# Reshaping a minibinder's interface with the myosin-VIIb SH3 domain

The starting design is a 94-residue minibinder that rests helix 4, helix 5 and their connecting loop against the SH3 domain of human unconventional myosin-VIIb.

Target: ERSIFAMALQDRKATDDTTLLAFKKGDLLVLTKKQGLLASENWTLGQNDRTGKTGLVPMACLYTIPT

Starting binder: MSYKEAFSKIVRGEKPESEADLDNVARKIGDGEKEDLNEIIDIVKEEYKKGEISEDDEEIVVRILKFVRDNPDRLTLEQRREIVKVLLMLLLNQ

Structure prediction before any mutation:
Amino acid sequence: ERSIFAMALQDRKATDDTTLLAFKKGDLLVLTKKQGLLASENWTLGQNDRTGKTGLVPMACLYTIPT
Amino acid sequence: MSYKEAFSKIVRGEKPESEADLDNVARKIGDGEKEDLNEIIDIVKEEYKKGEISEDDEEIVVRILKFVRDNPDRLTLEQRREIVKVLLMLLLNQ
């Protein structure tokens, strides 16, 4: 089963909305779905590898690592 | 100049002469065995001790290099190279 990795290109501070993932520039995120699920969406579900937390991430903040 | 010396310059914020030079450094680091990656991590820590990079940058770079070192079964060679390349680009375009 294949993991999709992305690197955060900028910081995203924690907010009141716990469904949104916080991360720092350079964090590696594990995206929880295969690439086909994400084809047309501006947001994806990811887990921050450093913190273990899961939440929604704007695709514009990420560099997705090619498979 | 060796790729380890070239990496030291990038850590200090010196831009490589070309995109091809950047890609070569990333490829050589991404191809590295565990021991080679340990040496690369040590370079970053030494540059931090010298005051050549910030604490925040040192933390990011060391964390990513350790991820590459410690997850050989989760990453393809191409993924290792790309992760390192993006890391170097982040260092240079802060």
């Amino acid at each position: 089963e294949r993991s999709i990795f992305a690197m955060a290109l900028q910081d995203r501070k924690a907010t009141d909305d716990t469904t949104l993932l916080a991360f720092k520039k350079g964090d590696l995120l594990v995206l929880t779905k295969k690439q086909g699920l994400l084809a047309s969406e501006n947001w994806t579900l990811g887990q921050n590898d450093r913190t273990g937390k899961t939440g929604l991430v704007p695709m514009a903040c990420l560099y997705t690592i090619p498979t | 100049m060796s790729y380890k010396e070239a990496f030291s310059k990038i850590v200090r914020g010196e831009k490589p002469e070309s995109e091809a030079d950047l890609d070569n450094v990333a490829r050589k680091i991404g191809d590295g065995e565990k021991e080679d990656l340990n040496e690369i991590i040590d370079i970053v820590k030494e540059e931090y001790k010298k005051g050549e990079i910030s604490e925040d940058d040192e933390e990011i770079v060391v964390r990513i290099l350790k991820f590459v070192r410690d997850n050989p079964d989760r990453l393809t060679l191409e993924q290792r190279r790309e992760i390192v390349k993006v890391l170097l680009m982040l260092l240079l375009n802060q």

Helix 4 lies across target M7, G26 and L28, beside charged target residues D27, D49 and R50. The loop covers target F5, and helix 5 meets target M7, Y63 and I65. Residues not marked as the target's belong to the binder.

All structures and outcomes here are computed predictions, unverified by measurement. Each round makes one replacement in the baseline, the best design so far, and only improvements carry forward.

## The two helices and their connecting loop

The first round tries E82L in helix 5, where glutamate hydrogen-bonds to target Y63 and touches target I65 and P66. Taken alone, this variant is predicted to bind less tightly than the baseline. Leucine keeps the packing but cannot form the hydrogen bond, and I64 and L90 lose contact with target M7. These losses may together explain the decline.

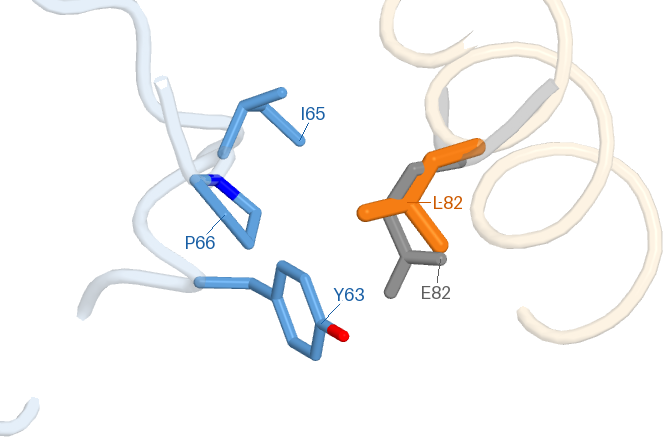
E82L beside target Y63, I65 and P66, with the old side chain gray, the new one orange and target residues blue. In every panel, a dashed line is a polar contact in that particular model; the text counts only contacts that most of the models share.

R74H changes a loop arginine that lies against target F5. Predicted affinity decreases sharply. The variant cannot be placed reliably on the target, so contacts offer no explanation, though histidine may lack the necessary reach.

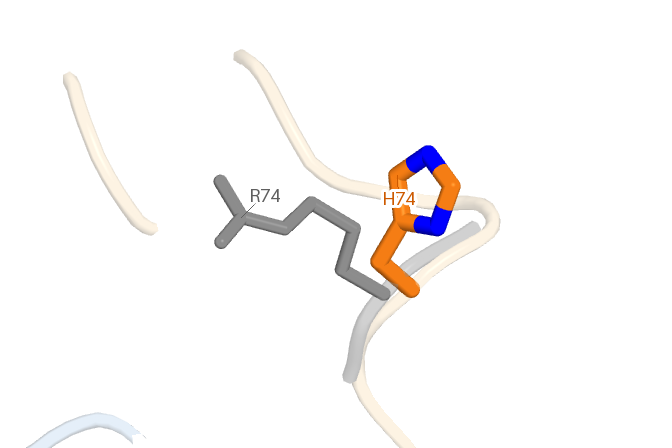
R74H, with the old binder laid onto the new pose.

F67W enlarges a helix 4 ring that touches target F5, L28 and D49. When it is introduced, modelled binding holds about steady, and F67 stays. Tryptophan keeps those neighbors and hydrogen-bonds to target D49, while L90 loses target M7 and K25. The gains and losses may cancel.

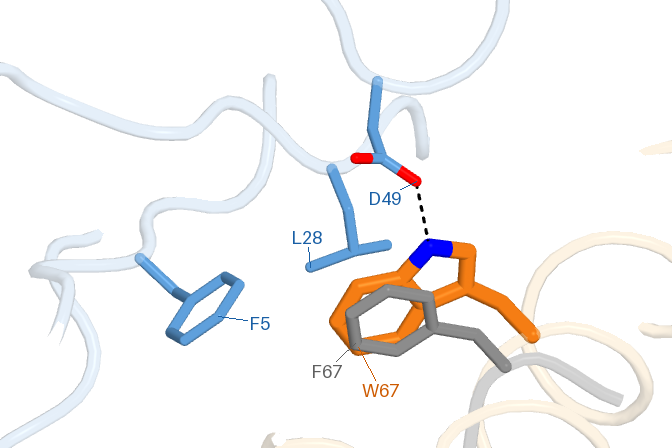
F67W with target F5, L28 and D49.

R63K alters a helix 4 arginine that forms a salt bridge with target D27 and lies against the like-charged target R50. If the binder takes on lysine, its engagement is expected to be severely impaired. No dependable pose emerges. Since both residues are positive, charge alone seems insufficient here.

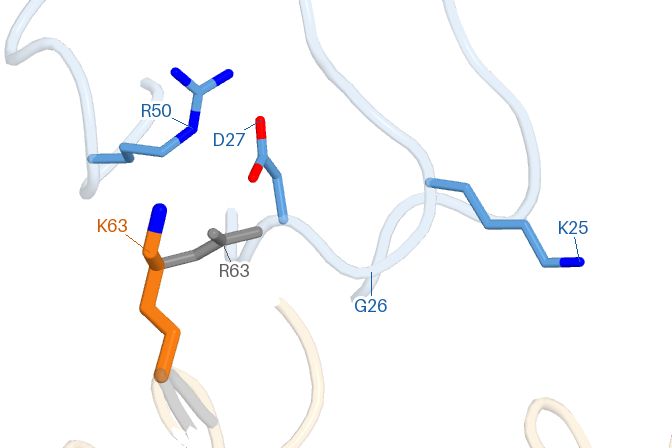
R63K with target K25, G26, D27 and R50.

L87V shortens a helix 5 leucine that only grazes target M7. The predicted binding verdict: slightly worsened. Valine grazes the same residue, so the cost may be indirect: I64, R74 and Q79 lose their respective contacts with target L28, F5 and I65.

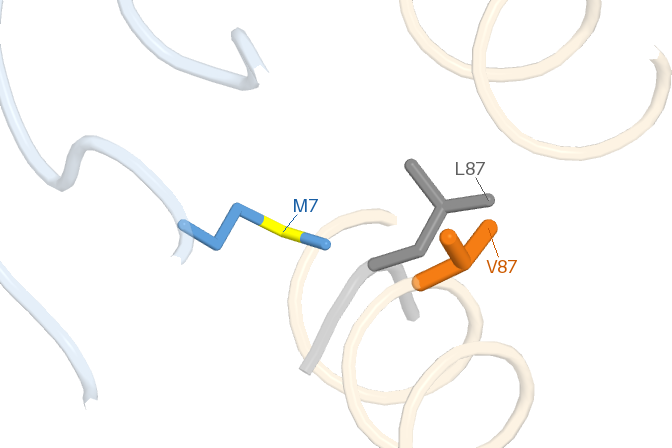
L87V near target M7.

L90Y replaces a helix 5 leucine resting on target M7 and K25. On its own, tyrosine is predicted to leave the binder holding far less tightly than the baseline. The resulting pose is uncertain, but a large, rigid ring may be too much for this site.

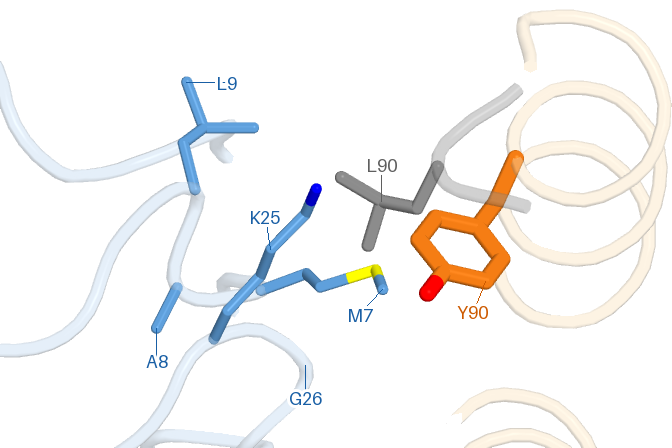
L90Y with target M7, A8, L9, K25 and G26.

## Helix 5 and the loop leading into it

The next round, E78L, changes a helix 5 glutamate with no steady target contact. Computed affinity increases, and E78L joins the baseline.

Leucine settles against target T67, probably offering threonine's methyl group a better partner than a carboxylate does. Nearby, R74 gains a salt bridge with target D49, T76 meets target R2, and Q79 hydrogen-bonds to the backbone of target S3. These gains appear to outweigh the separation of E82 from target Y63 and of I64 from target L28, so E82's hydrogen bond seems dispensable in this setting.

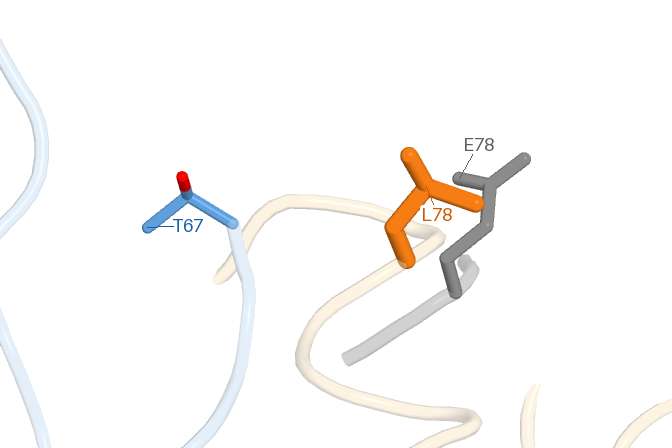
E78L beside target T67.

L75D puts a charge in place of the loop leucine touching target F5. With this replacement, predicted binding declines steeply. The complex has no trustworthy arrangement, plausibly because aspartate would have to shed water to sit against a nonpolar ring.

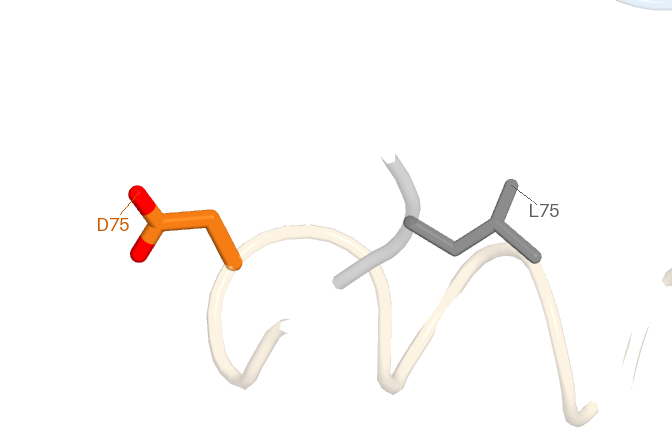
L75D, with the old binder superimposed on the new pose.

Q79F replaces the helix 5 glutamine that bonds to the backbone of target S3 and touches target I65. If the binder takes it on, engagement is expected to be greatly impaired. Its placement becomes unreliable. Phenylalanine's side chain cannot supply that hydrogen bond, and its bulk may also interfere.

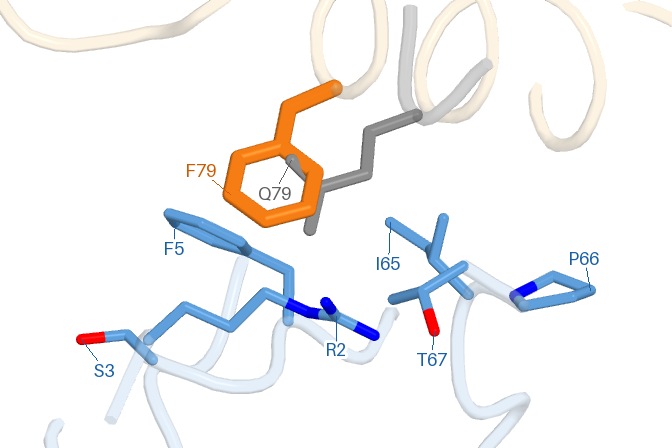
Q79F among target R2, S3, F5, I65, P66 and T67.

R74I revisits the loop arginine, which now both touches target F5 and pairs with target D49. The computed verdict on binding: much worsened. No clear pose results. A short, branched hydrocarbon presumably cannot stand in for a long chain with a charged tip.

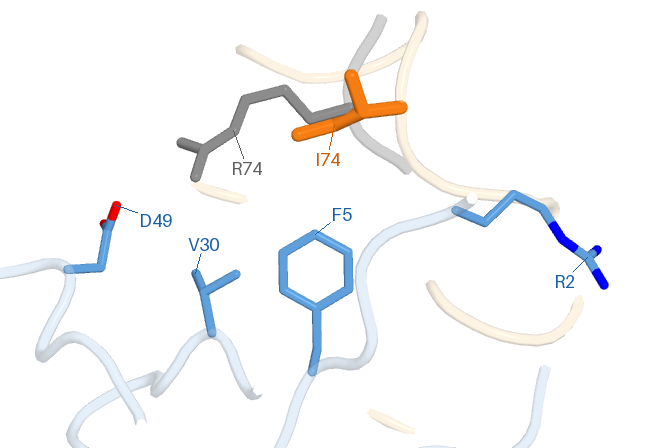
R74I with target R2, F5, V30 and D49.

## Around target M7

V86A trims a helix 5 valine seated on target M7 and Y63. Taken alone, this variant is predicted to bind far more tightly than the baseline, and it is carried forward.

Alanine retains both contacts. Meanwhile, I64 regains target L28 and L90 reaches target L9 and K25, although Q79 leaves target I65. Removing two methyl groups probably lets the surrounding helices seat better. A side chain can touch the right partners and still be too large.

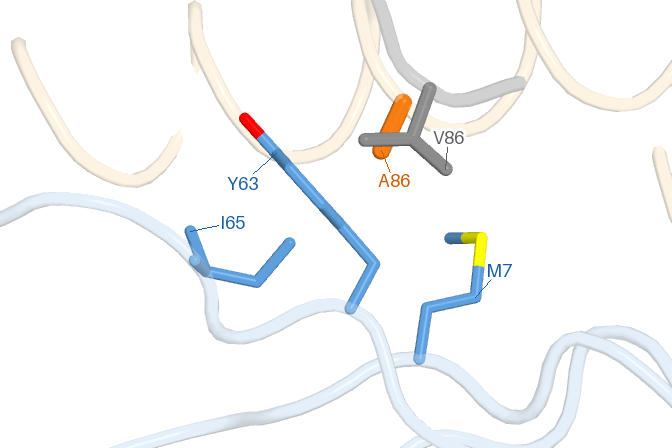
V86A with target M7, Y63 and I65.

I64V removes one carbon from a helix 4 isoleucine contacting target L28. Modelled affinity increases, and this becomes the baseline. Valine contacts target M7 instead, and R63 no longer presses against target R50, though it remains nearby. A better nonpolar fit and less crowding of like charges may both contribute.

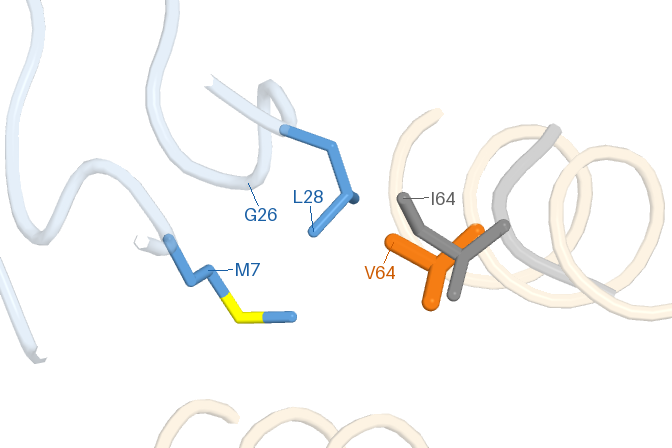
I64V with target M7, G26 and L28.

## Along helix 4 and the loop

I60S makes a helix 4 residue lying against target K25 small and polar. When it enters the baseline, predicted binding declines. Serine hydrogen-bonds to the backbone of target K25, but L90 loses target L9 and R63 again presses on target R50. The new bond, which must compete with water, apparently does not repay the lost packing.

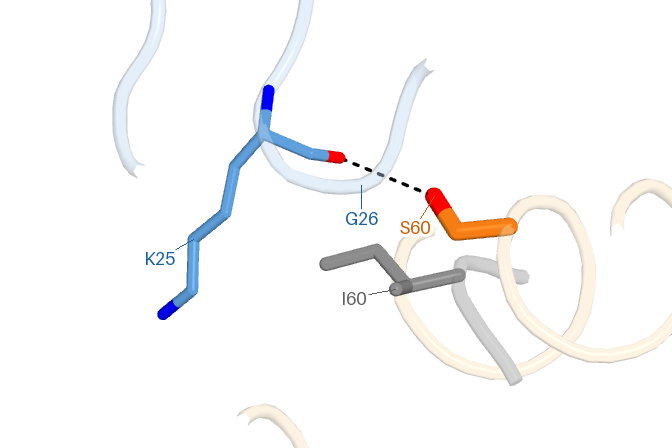
I60S beside target K25 and G26.

L75M gives the loop a more flexible side chain where leucine covers target F5. Engagement is expected to be roughly preserved, and L75 stays. Methionine covers the same ring. Set beside the aspartate round, this suggests that nonpolar character matters more here than exact shape.

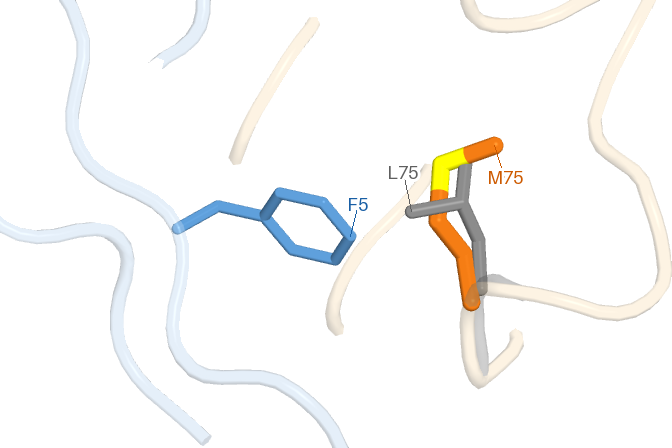
L75M beside target F5.

F67V removes the helix 4 ring spanning target F5, L28 and D49. The verdict for modelled binding: greatly worsened. Valine reaches only target L28, while T76, L78 and Q79 lose their respective contacts with target R2, T67 and S3. Since tryptophan is tolerated, the site seems to need a broad side chain.

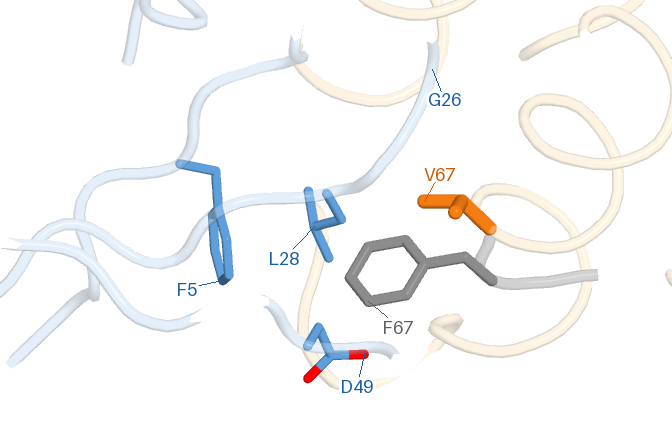
F67V with target F5, G26, L28 and D49.

R63W exchanges the arginine paired with target D27 for an uncharged aromatic residue. By itself, it is predicted to loosen binding relative to the baseline. Tryptophan rests on target R50 and removes the like-charge pairing, but forfeiting the salt bridge probably costs more. The contacts do not explain why lysine, on an earlier baseline, suffers the larger drop.

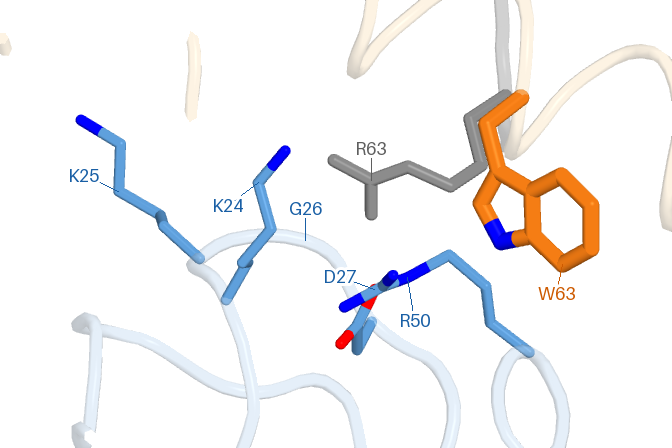
R63W with target K24, K25, G26, D27 and R50.

R74K keeps the charge of the loop arginine that contacts target F5 and D49. Predicted affinity decreases. Lysine only brushes target E1, F5 and D49, with no salt bridge. Together with histidine and isoleucine, it suggests a need for arginine's length and flat, charged end.

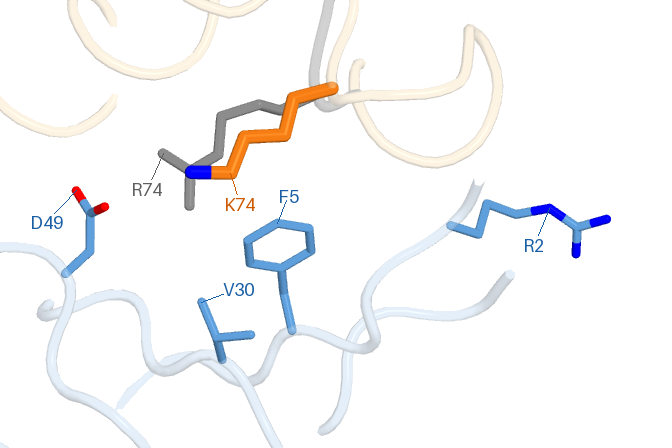
R74K with target R2, F5, V30 and D49.

## The whole interface

The best design is E78L+V86A+I64V. It is predicted to bind far better than the start, and its interface is modelled with confidence.

Final binder: MSYKEAFSKIVRGEKPESEADLDNVARKIGDGEKEDLNEIIDIVKEEYKKGEISEDDEEIVVRVLKFVRDNPDRLTLLQRREIVKALLMLLLNQ

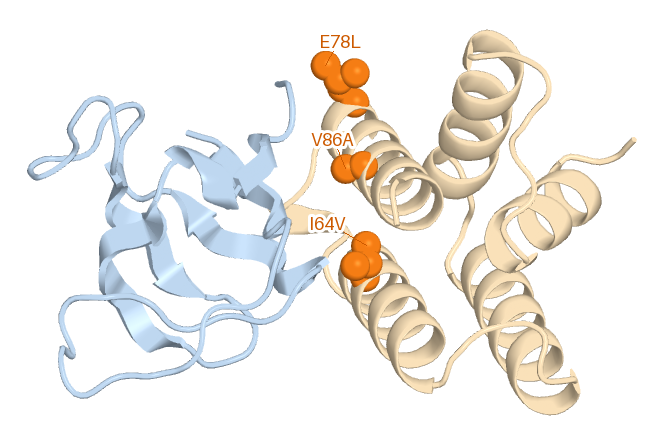
The final complex, with the target pale blue, the binder pale orange and side chains that differ from the start as orange spheres.

The predictions favor a binder that covers target F5 with an aromatic ring at position 67, a nonpolar leucine or methionine at 75, and an arginine at 74 that also reaches target D49. Against target M7 they favor compact side chains, valine at 64 and especially alanine at 86. Toward the edges they prefer aliphatic packing: I60 and L90 on target K25, and L78 on target T67.

The preferred polar residues are R63, paired with target D27, Q79, bonded to the target backbone, and E82, beside target P66. The predictions argue against aromatic bulk at 79 or 90, a negative charge at 75, small side chains at 60 or 67, and treating lysine as interchangeable with either arginine.